Client: How can an antibody grip a helical surface where oily patches lie among acidic and basic side chains? The target is an LprI family lysozyme inhibitor from Desulfovibrio sp.

Target: SGGVTTEMLGCLQQAYEYWDARLNTNYKKARQACKSSSDPKACSDKLLKGQRAWVQYKKAFTDLVQLPNEGGSMARLNSMSFLTGETRKQALLLGQIAGE

Starting Fv: VH: EVQLQQSGAELVRPGASVKLSCTASGFDIKYSRMHWVKQRPEQGLEWIGRINPINGVIRYAPKFQDKATITADTSSNTAYLQLSSLTSEDTAVYYCTRLIDSPFEGVGYWGQGTTLTVSS VL: DIQMTQTTSSLSASLGDRVTISCRASQDIDYDLNWYQQKPDGTVKLLIYYDDHLESGVPSRFSGSGSGTDYSLTISNLEQEDIATYFCQQYYSFPFTFGGGTKVEIK

Here is the predicted structure of the unmutated complex.
Amino acid sequence: SGGVTTEMLGCLQQAYEYWDARLNTNYKKARQACKSSSDPKACSDKLLKGQRAWVQYKKAFTDLVQLPNEGGSMARLNSMSFLTGETRKQALLLGQIAGE
Amino acid sequence: EVQLQQSGAELVRPGASVKLSCTASGFDIKYSRMHWVKQRPEQGLEWIGRINPINGVIRYAPKFQDKATITADTSSNTAYLQLSSLTSEDTAVYYCTRLIDSPFEGVGYWGQGTTLTVSS
Amino acid sequence: DIQMTQTTSSLSASLGDRVTISCRASQDIDYDLNWYQQKPDGTVKLLIYYDDHLESGVPSRFSGSGSGTDYSLTISNLEQEDIATYFCQQYYSFPFTFGGGTKVEIK
């Protein structure tokens, strides 16, 4: 009844949830890794600054990618696809920073 | 301007249920985590739980697992707290808040609070 | 559950004083700590997040510091509008928990 679009949205939302959890776990691991640096507080402050910038980037572009479809089901697919993909990339970057 | 506007005071009888609301303006709740907090003079502030409205995932404090139901409606930009099987222990002020659990989004607005009185 | 302890429940100070409010966690919370101000009318406002980051619009006379289990909020120049109760809150692990509050009054 919802067809292919509804199933795709459900899969994307599950993937987003997975990668959001991974992102938050890896952020904390990266903060922990900062304790080994020559200036642990400076390390953690720079990590915070970078993550705040990423949140602003993510929000702005999530909103942008839905504009061509004026809020229809394709707009939701586009925004969820972007959000999930960017969250995965950031989770992996934070994992690299944590020393994985 | 960011605001969280909560529903008005409630006077209810023991055993009843109540649903409190929290409507956001100035931001879209789908990009936030929305929290509920209970305040009583002698018990202080107690965190009830959190919802992530984009996917509906909820976390509850164990004490409230069987008492509270948190929901959100992104189309109306509103979060809800339902309390069931009310007793005098549920008499309190209830606050909604955003993002009190973020190390990097630091915008923790609070609603004005809703007073719930459970009276036999 | 992580217990948050504010051993001073009430303090009195003069206008212009430097006031420090302490908060101790029952375990290391790795800077995952917020400070809130609750005015007498019940209004609650975030002051400090992640130990020492000042929230937008909060006066610079407020500052946070600490590490591990021990954190503090400092008001460098107490003003009349700072009469309030101050709470710490940890978000290191579920369930999130608050300190019991420290009420600040002008003598």

Consultant: It must cover those patches without stranding nearby charges. Every structure and outcome here is a computational prediction, judged at the interface rather than measured. Numbering is sequential along each chain, and residues without VH or VL are the target's.

Client: What does VL D32→Q do?

Consultant: By the model, it makes binding less likely. This CDR-L1 aspartate forms a salt bridge with R31, and with glutamine no reliable placement emerges. The missing charge probably matters.

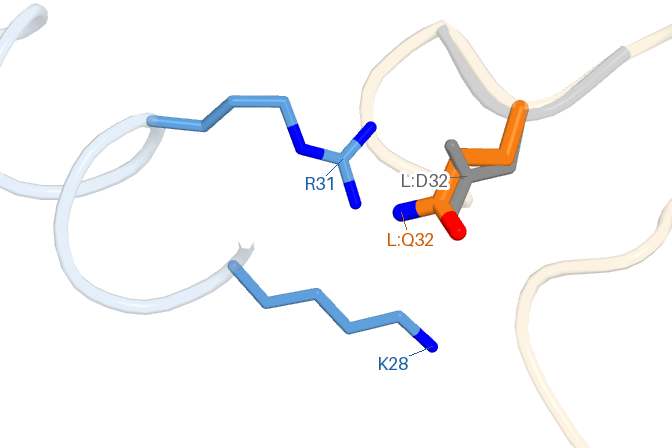
VL D32→Q near K28 and R31, overlaid on the earlier pose, with the old side chain gray, the new orange and target residues blue. Here and below, any dashes link polar atoms that lie close in one sampled model; the text counts only contacts that most of the models share.

Client: And VH Y31→R, VH I54→V and VL D32→N?

Consultant: Again less likely to bind, with no dependable predicted complex. The original tyrosine meets T62 and D63, the isoleucine meets Y16 and the aspartate pairs with R31, so three contacts are at stake.

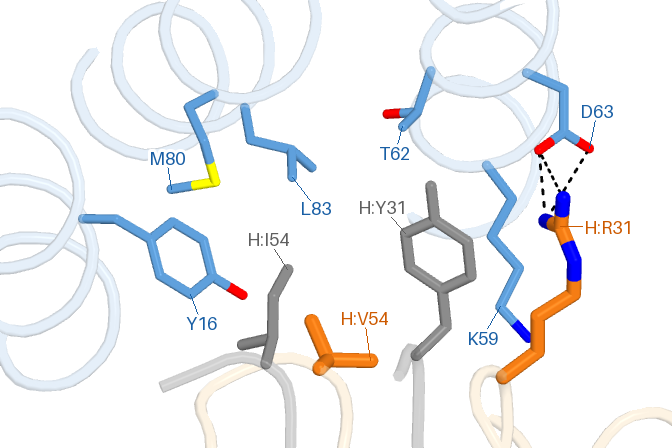
VH Y31→R and VH I54→V near Y16, T62 and D63.

Client: What about VH F104→L, VH E105→I and VL Y31→Q?

Consultant: Predicted binding becomes less likely. In CDR-H3, the phenylalanine lies against Y27, Q51 and V55, its backbone hydrogen-bonded to R52. The antibody resettles, with leucine toward L23 and N24 and without that bond, while isoleucine loses the glutamate's V55 contact. The VL position stays peripheral.

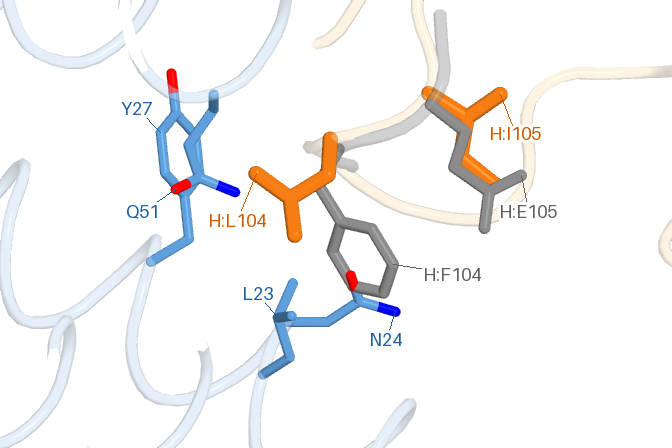
VH F104→L and VH E105→I near L23, N24, Y27 and Q51, with the old binder overlaid on the new pose.

Client: Suppose we make VH N55→F.

Consultant: The model finds it more likely to bind, making it the best design so far. This CDR-H2 asparagine only grazes Y16 and E17. Phenylalanine nestles against Q13, Y16, M80 and L83, and its backbone bonds to R76. Burying a ring in that largely oily patch plausibly explains the gain, along with a new salt bridge from VH K30 to D63.

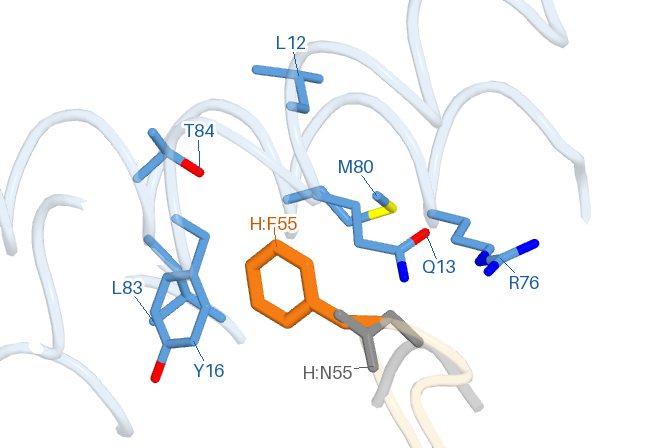
VH N55→F among Q13, Y16, R76, M80 and L83.

Client: From there, VH I54→V, VH F55→L and VH S102→R?

Consultant: Less likely to bind, by the model. Valine loosens its hold on L83, leucine keeps only Y16 and M80, and both backbone bonds to R76 go. Arginine gains a salt bridge with D20, apparently too little compensation.

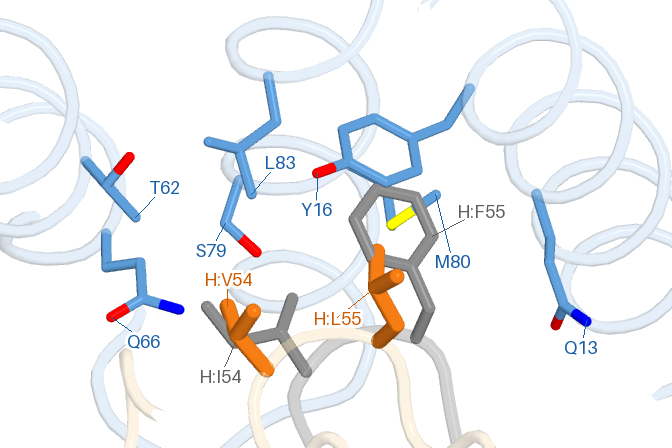
VH F55→L and VH I54→V near Y16, M80 and L83.

Client: How about VH G56→L, VH V57→L and VH S102→Q?

Consultant: Binding is predicted to be more likely, so this becomes the best design so far. VH L56 rests against R76, and VH L57 extends the valine's Q13 contact to E17. Even charged side chains offer carbon stems to lean on. Glutamine hydrogen-bonds to D20 and N24, where serine hardly reached. Any of the three could contribute.

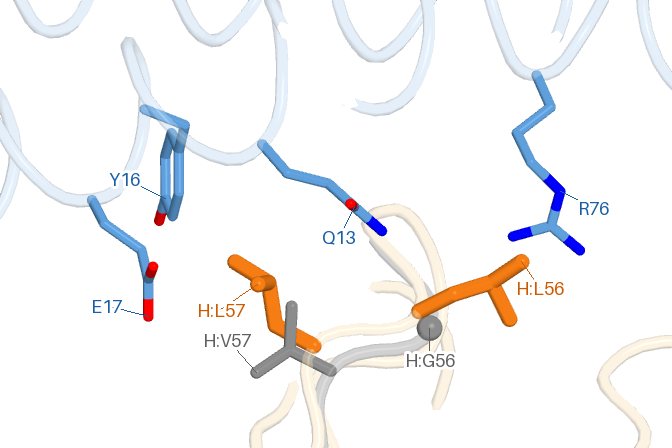
VH V57→L and VH G56→L beside Q13, E17 and R76.

Client: Then VH Q102→E?

Consultant: About as likely to bind, by the model, so glutamine stays. Its bonds to D20 and N24 disappear, while VH E105 gains a salt bridge with K59. Those bonds seem dispensable, or their loss is offset.

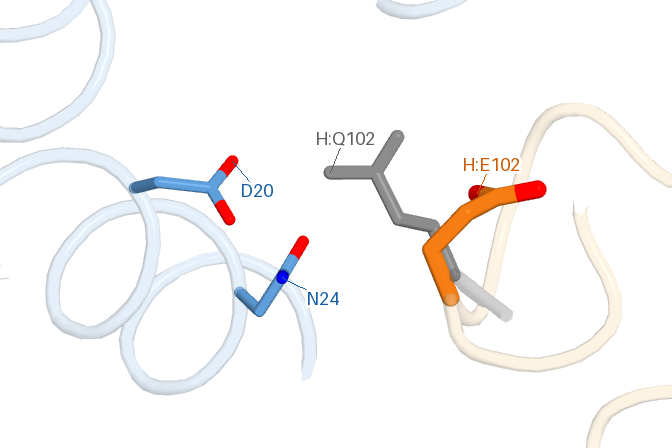
VH Q102→E near D20 and N24.

Client: What of VH Y31→W, VH R33→V and VH F55→S?

Consultant: The model makes that far less likely to bind. Tryptophan finds new surface but loses the tyrosine's hydrogen bonds to D63. Serine bonds to E17 yet abandons M80 and L83, and valine gives up a marginal contact. Polar anchoring and oily burial probably both suffer.

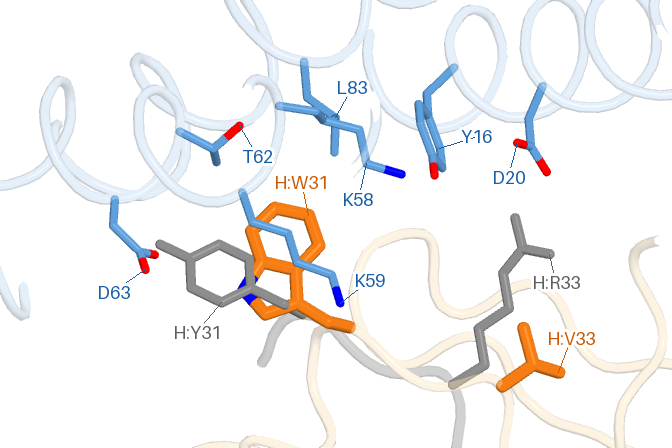
VH Y31→W and VH R33→V near Y16, K59, D63 and L83.

Client: And VH Y31→R, VH F104→A and VL Y92→R?

Consultant: Far less likely to bind, and the model cannot place it with confidence. Alanine removes the ring spanning L23, Y27, Q51 and V55, while the arginines replace tyrosines near K59 and K28. Lost packing and repulsion are both plausible.

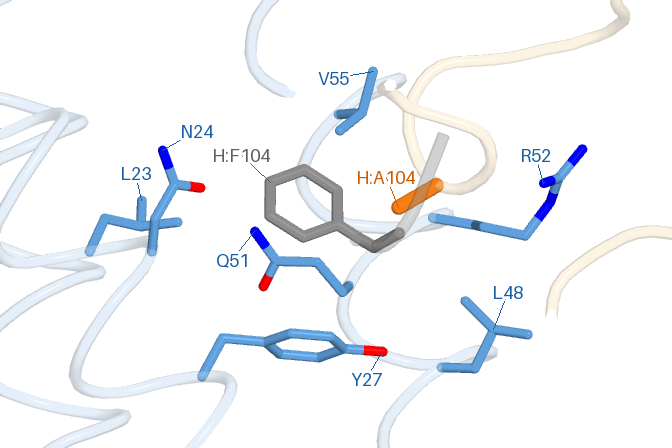
VH F104→A near L23, Y27, Q51 and V55.

Client: Try VH I54→F, VH P103→Y and VH F104→V.

Consultant: The predicted chance of binding falls. Tyrosine takes over much of the old ring's site and bonds to D20, leaving valine only R52. The new phenylalanine reaches S79 and M80, but CDR-H2 loses its backbone bonds to R76. Extra aromatic bulk apparently cannot replace the earlier fit.

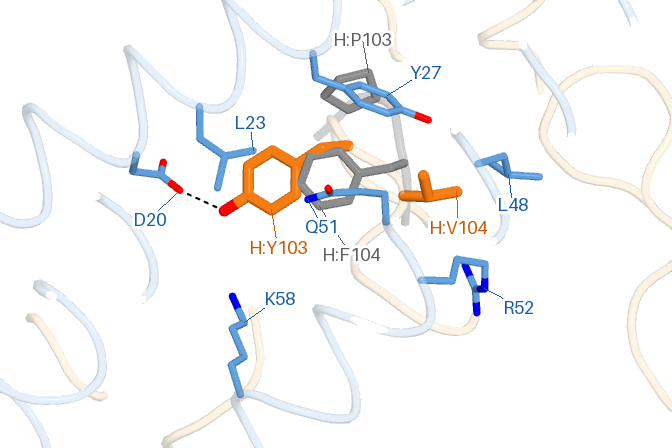
VH P103→Y and VH F104→V near D20, Y27, Q51 and R52.

Client: What does VH S32→Y bring?

Consultant: Essentially no change in the predicted likelihood of binding, so serine stays. Serine has no lasting contact, whereas tyrosine lies along K59 and hydrogen-bonds to it. An added contact need not help.

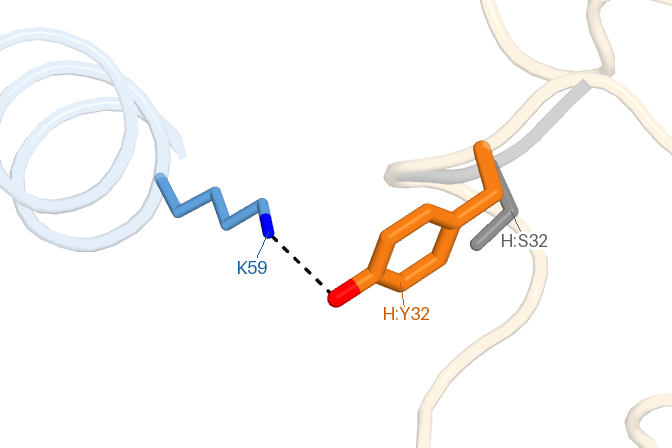
VH S32→Y beside K59.

Client: How do VH E105→K, VL D32→Y and VL H53→L fare?

Consultant: They leave it much less likely to bind, by the model. The aspartate, now paired with K28, trades that salt bridge for simple packing. The other two positions touch little before or after, though the VH F104 backbone loses R52. Added positive charge may suit this basic region poorly.

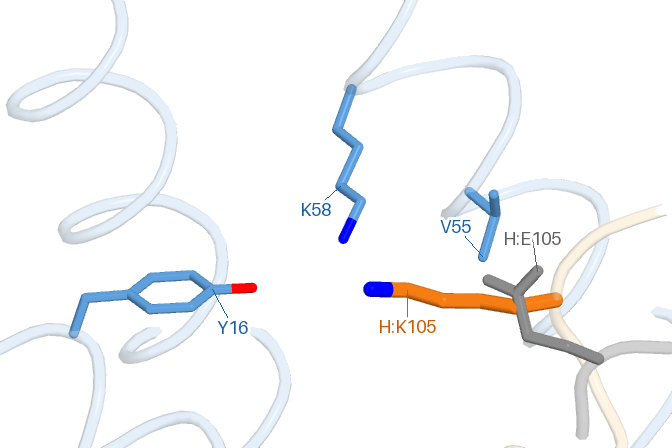
VH E105→K near Y16, V55 and K58.

Client: And VH F55→D, VH L56→G and VH L57→V?

Consultant: Binding becomes far less likely in the prediction. Aspartate leaves M80 and L83, glycine releases R76, and valine retains only E17. A charge is probably a poor substitute for the ring, though the whole loop loses its grip.

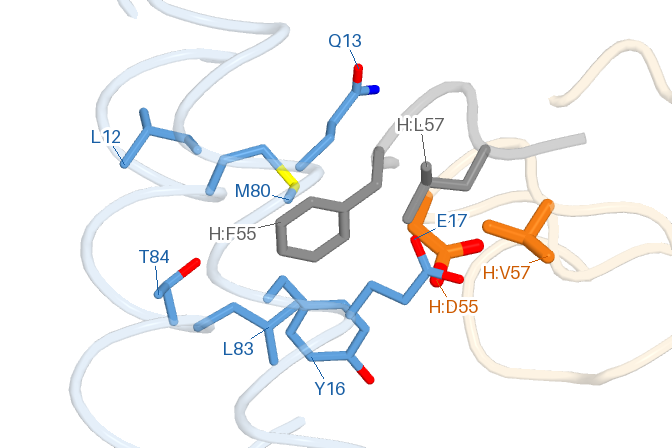
VH F55→D and VH L57→V near Q13, Y16, E17, M80 and L83.

Client: What about VH R33→N, VH F55→W and VL Y92→R?

Consultant: Far less likely to bind, the model says. Tryptophan reaches L12 but loses L83, asparagine has no lasting partner, and the new arginine sits near like-charged K28. Repulsion or an oversized ring could be responsible.

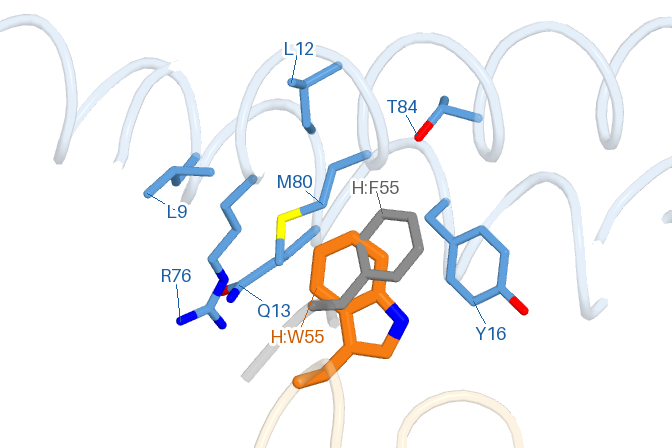
VH F55→W near L12, Q13, Y16 and M80.

Client: Consider VH L57→F, VH P103→V and VL D32→Y.

Consultant: The model rates binding far less likely and finds no trustworthy arrangement. The edits replace the leucine against Q13 and E17, the proline against N24, Y27 and K28, and the acid paired with K28. Their effects cannot be separated.

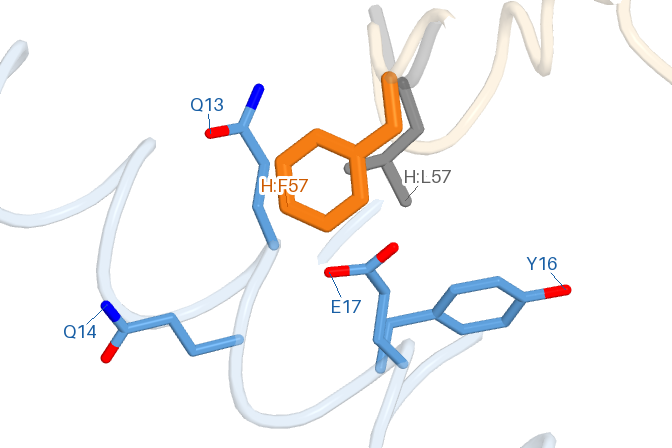
VH L57→F near Q13 and E17, overlaid on the earlier pose.

Client: And VH Y31→N, VH L56→G and VH L57→A?

Consultant: Much less likely to bind, as modelled. Asparagine keeps a bond to D63 but loses the ring's contact with K59 and T62. Glycine and alanine merely brush the leucines' former partners. Reduced coverage seems costly even with VH F55 present.

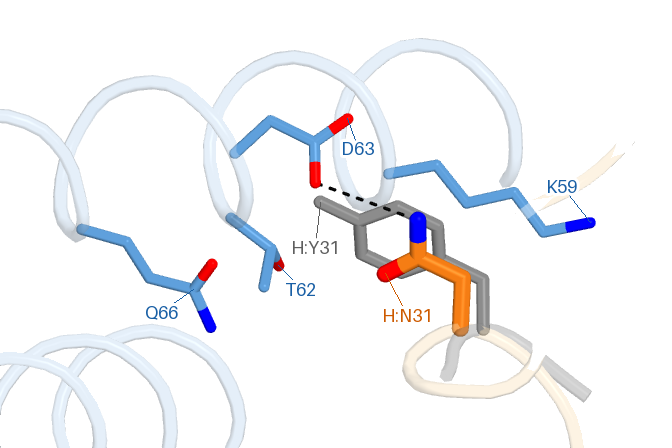
VH Y31→N near K59, T62 and D63.

Client: What happens with VH Y31→W, VH F55→L and VL Y49→V?

Consultant: Predicted binding is far less likely. The antibody shifts, tryptophan makes no bond to D63, and leucine leaves M80 and L83. Valine, in the framework, cannot supply the tyrosine's hydrogen bond to R52. Several anchors go together.

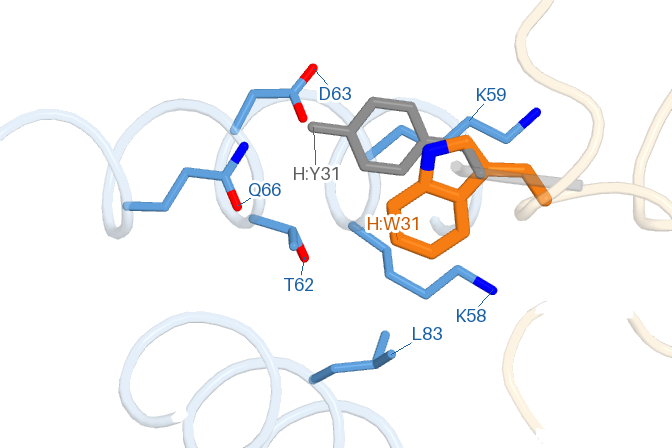
VH Y31→W near K58, K59, D63 and L83.

Client: And VH Y31→H, VH I100→A and VL Y91→F?

Consultant: More likely to bind, by the model, so all three are kept. Histidine preserves both ring contact with K59 and T62 and a hydrogen bond to D63. The other two positions have no lasting target contact before or after. VH E105 gains a salt bridge with K59 while VL D52 loses one with R31, so the contacts do not clearly explain the improvement.

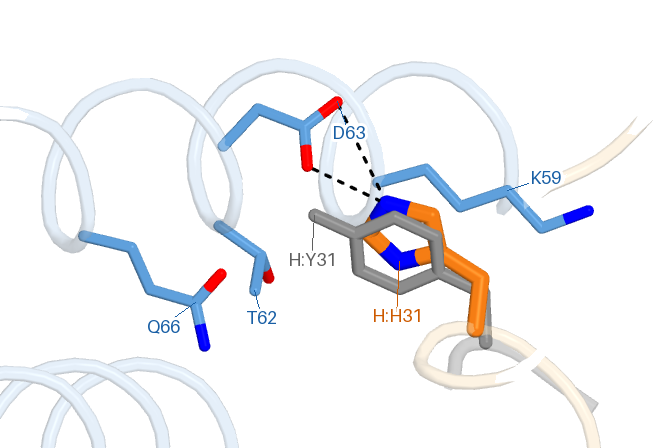
VH Y31→H near K59, T62, D63 and Q66.

Client: Which design is best overall?

Consultant: That one, combining VH Y31→H, N55→F, G56→L, V57→L, I100→A and S102→Q with VL Y91→F. It is predicted to be far more likely to bind than the start, with a confidently modelled interface.

Final Fv: VH: EVQLQQSGAELVRPGASVKLSCTASGFDIKHSRMHWVKQRPEQGLEWIGRINPIFLLIRYAPKFQDKATITADTSSNTAYLQLSSLTSEDTAVYYCTRLADQPFEGVGYWGQGTTLTVSS VL: DIQMTQTTSSLSASLGDRVTISCRASQDIDYDLNWYQQKPDGTVKLLIYYDDHLESGVPSRFSGSGSGTDYSLTISNLEQEDIATYFCQQFYSFPFTFGGGTKVEIK

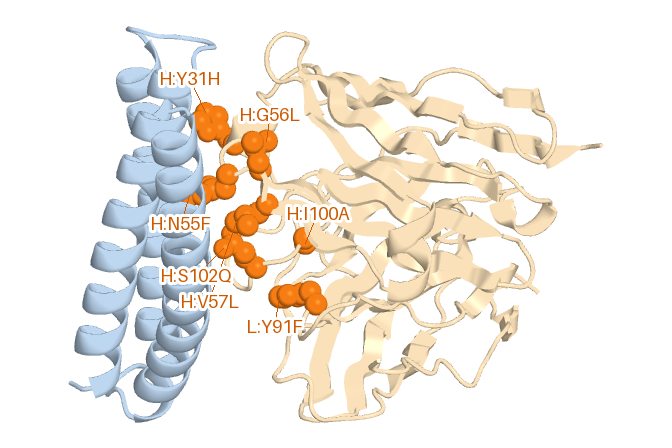
The final complex, with the target pale blue, the binder pale orange and side chains changed from the start as orange spheres.

Client: So what does this target want?

Consultant: The predictions favor two phenylalanine anchors: VH F55 against L12, Y16, M80 and L83, and VH F104 against L23, Y27, Q51 and V55. Only the first is supported by a single edit. Around them, they favor bulky aliphatic residues at VH 54, 56 and 57, and proline at VH 103.

For polar partners, they favor a modest ring at VH 31 that can bond to D63, lysine at VH 30 facing the same acid, an acid at VL 32 near K28, and VL Y49 bonding to R52. VH 32 and VH 102 tolerate some variation.

They disfavor removing the VL 32 charge and, on the evidence of combined edits, shrinking the anchors, trimming the CDR-H2 leucines, using tryptophan at VH 31 or 55, or placing positive charge near K28.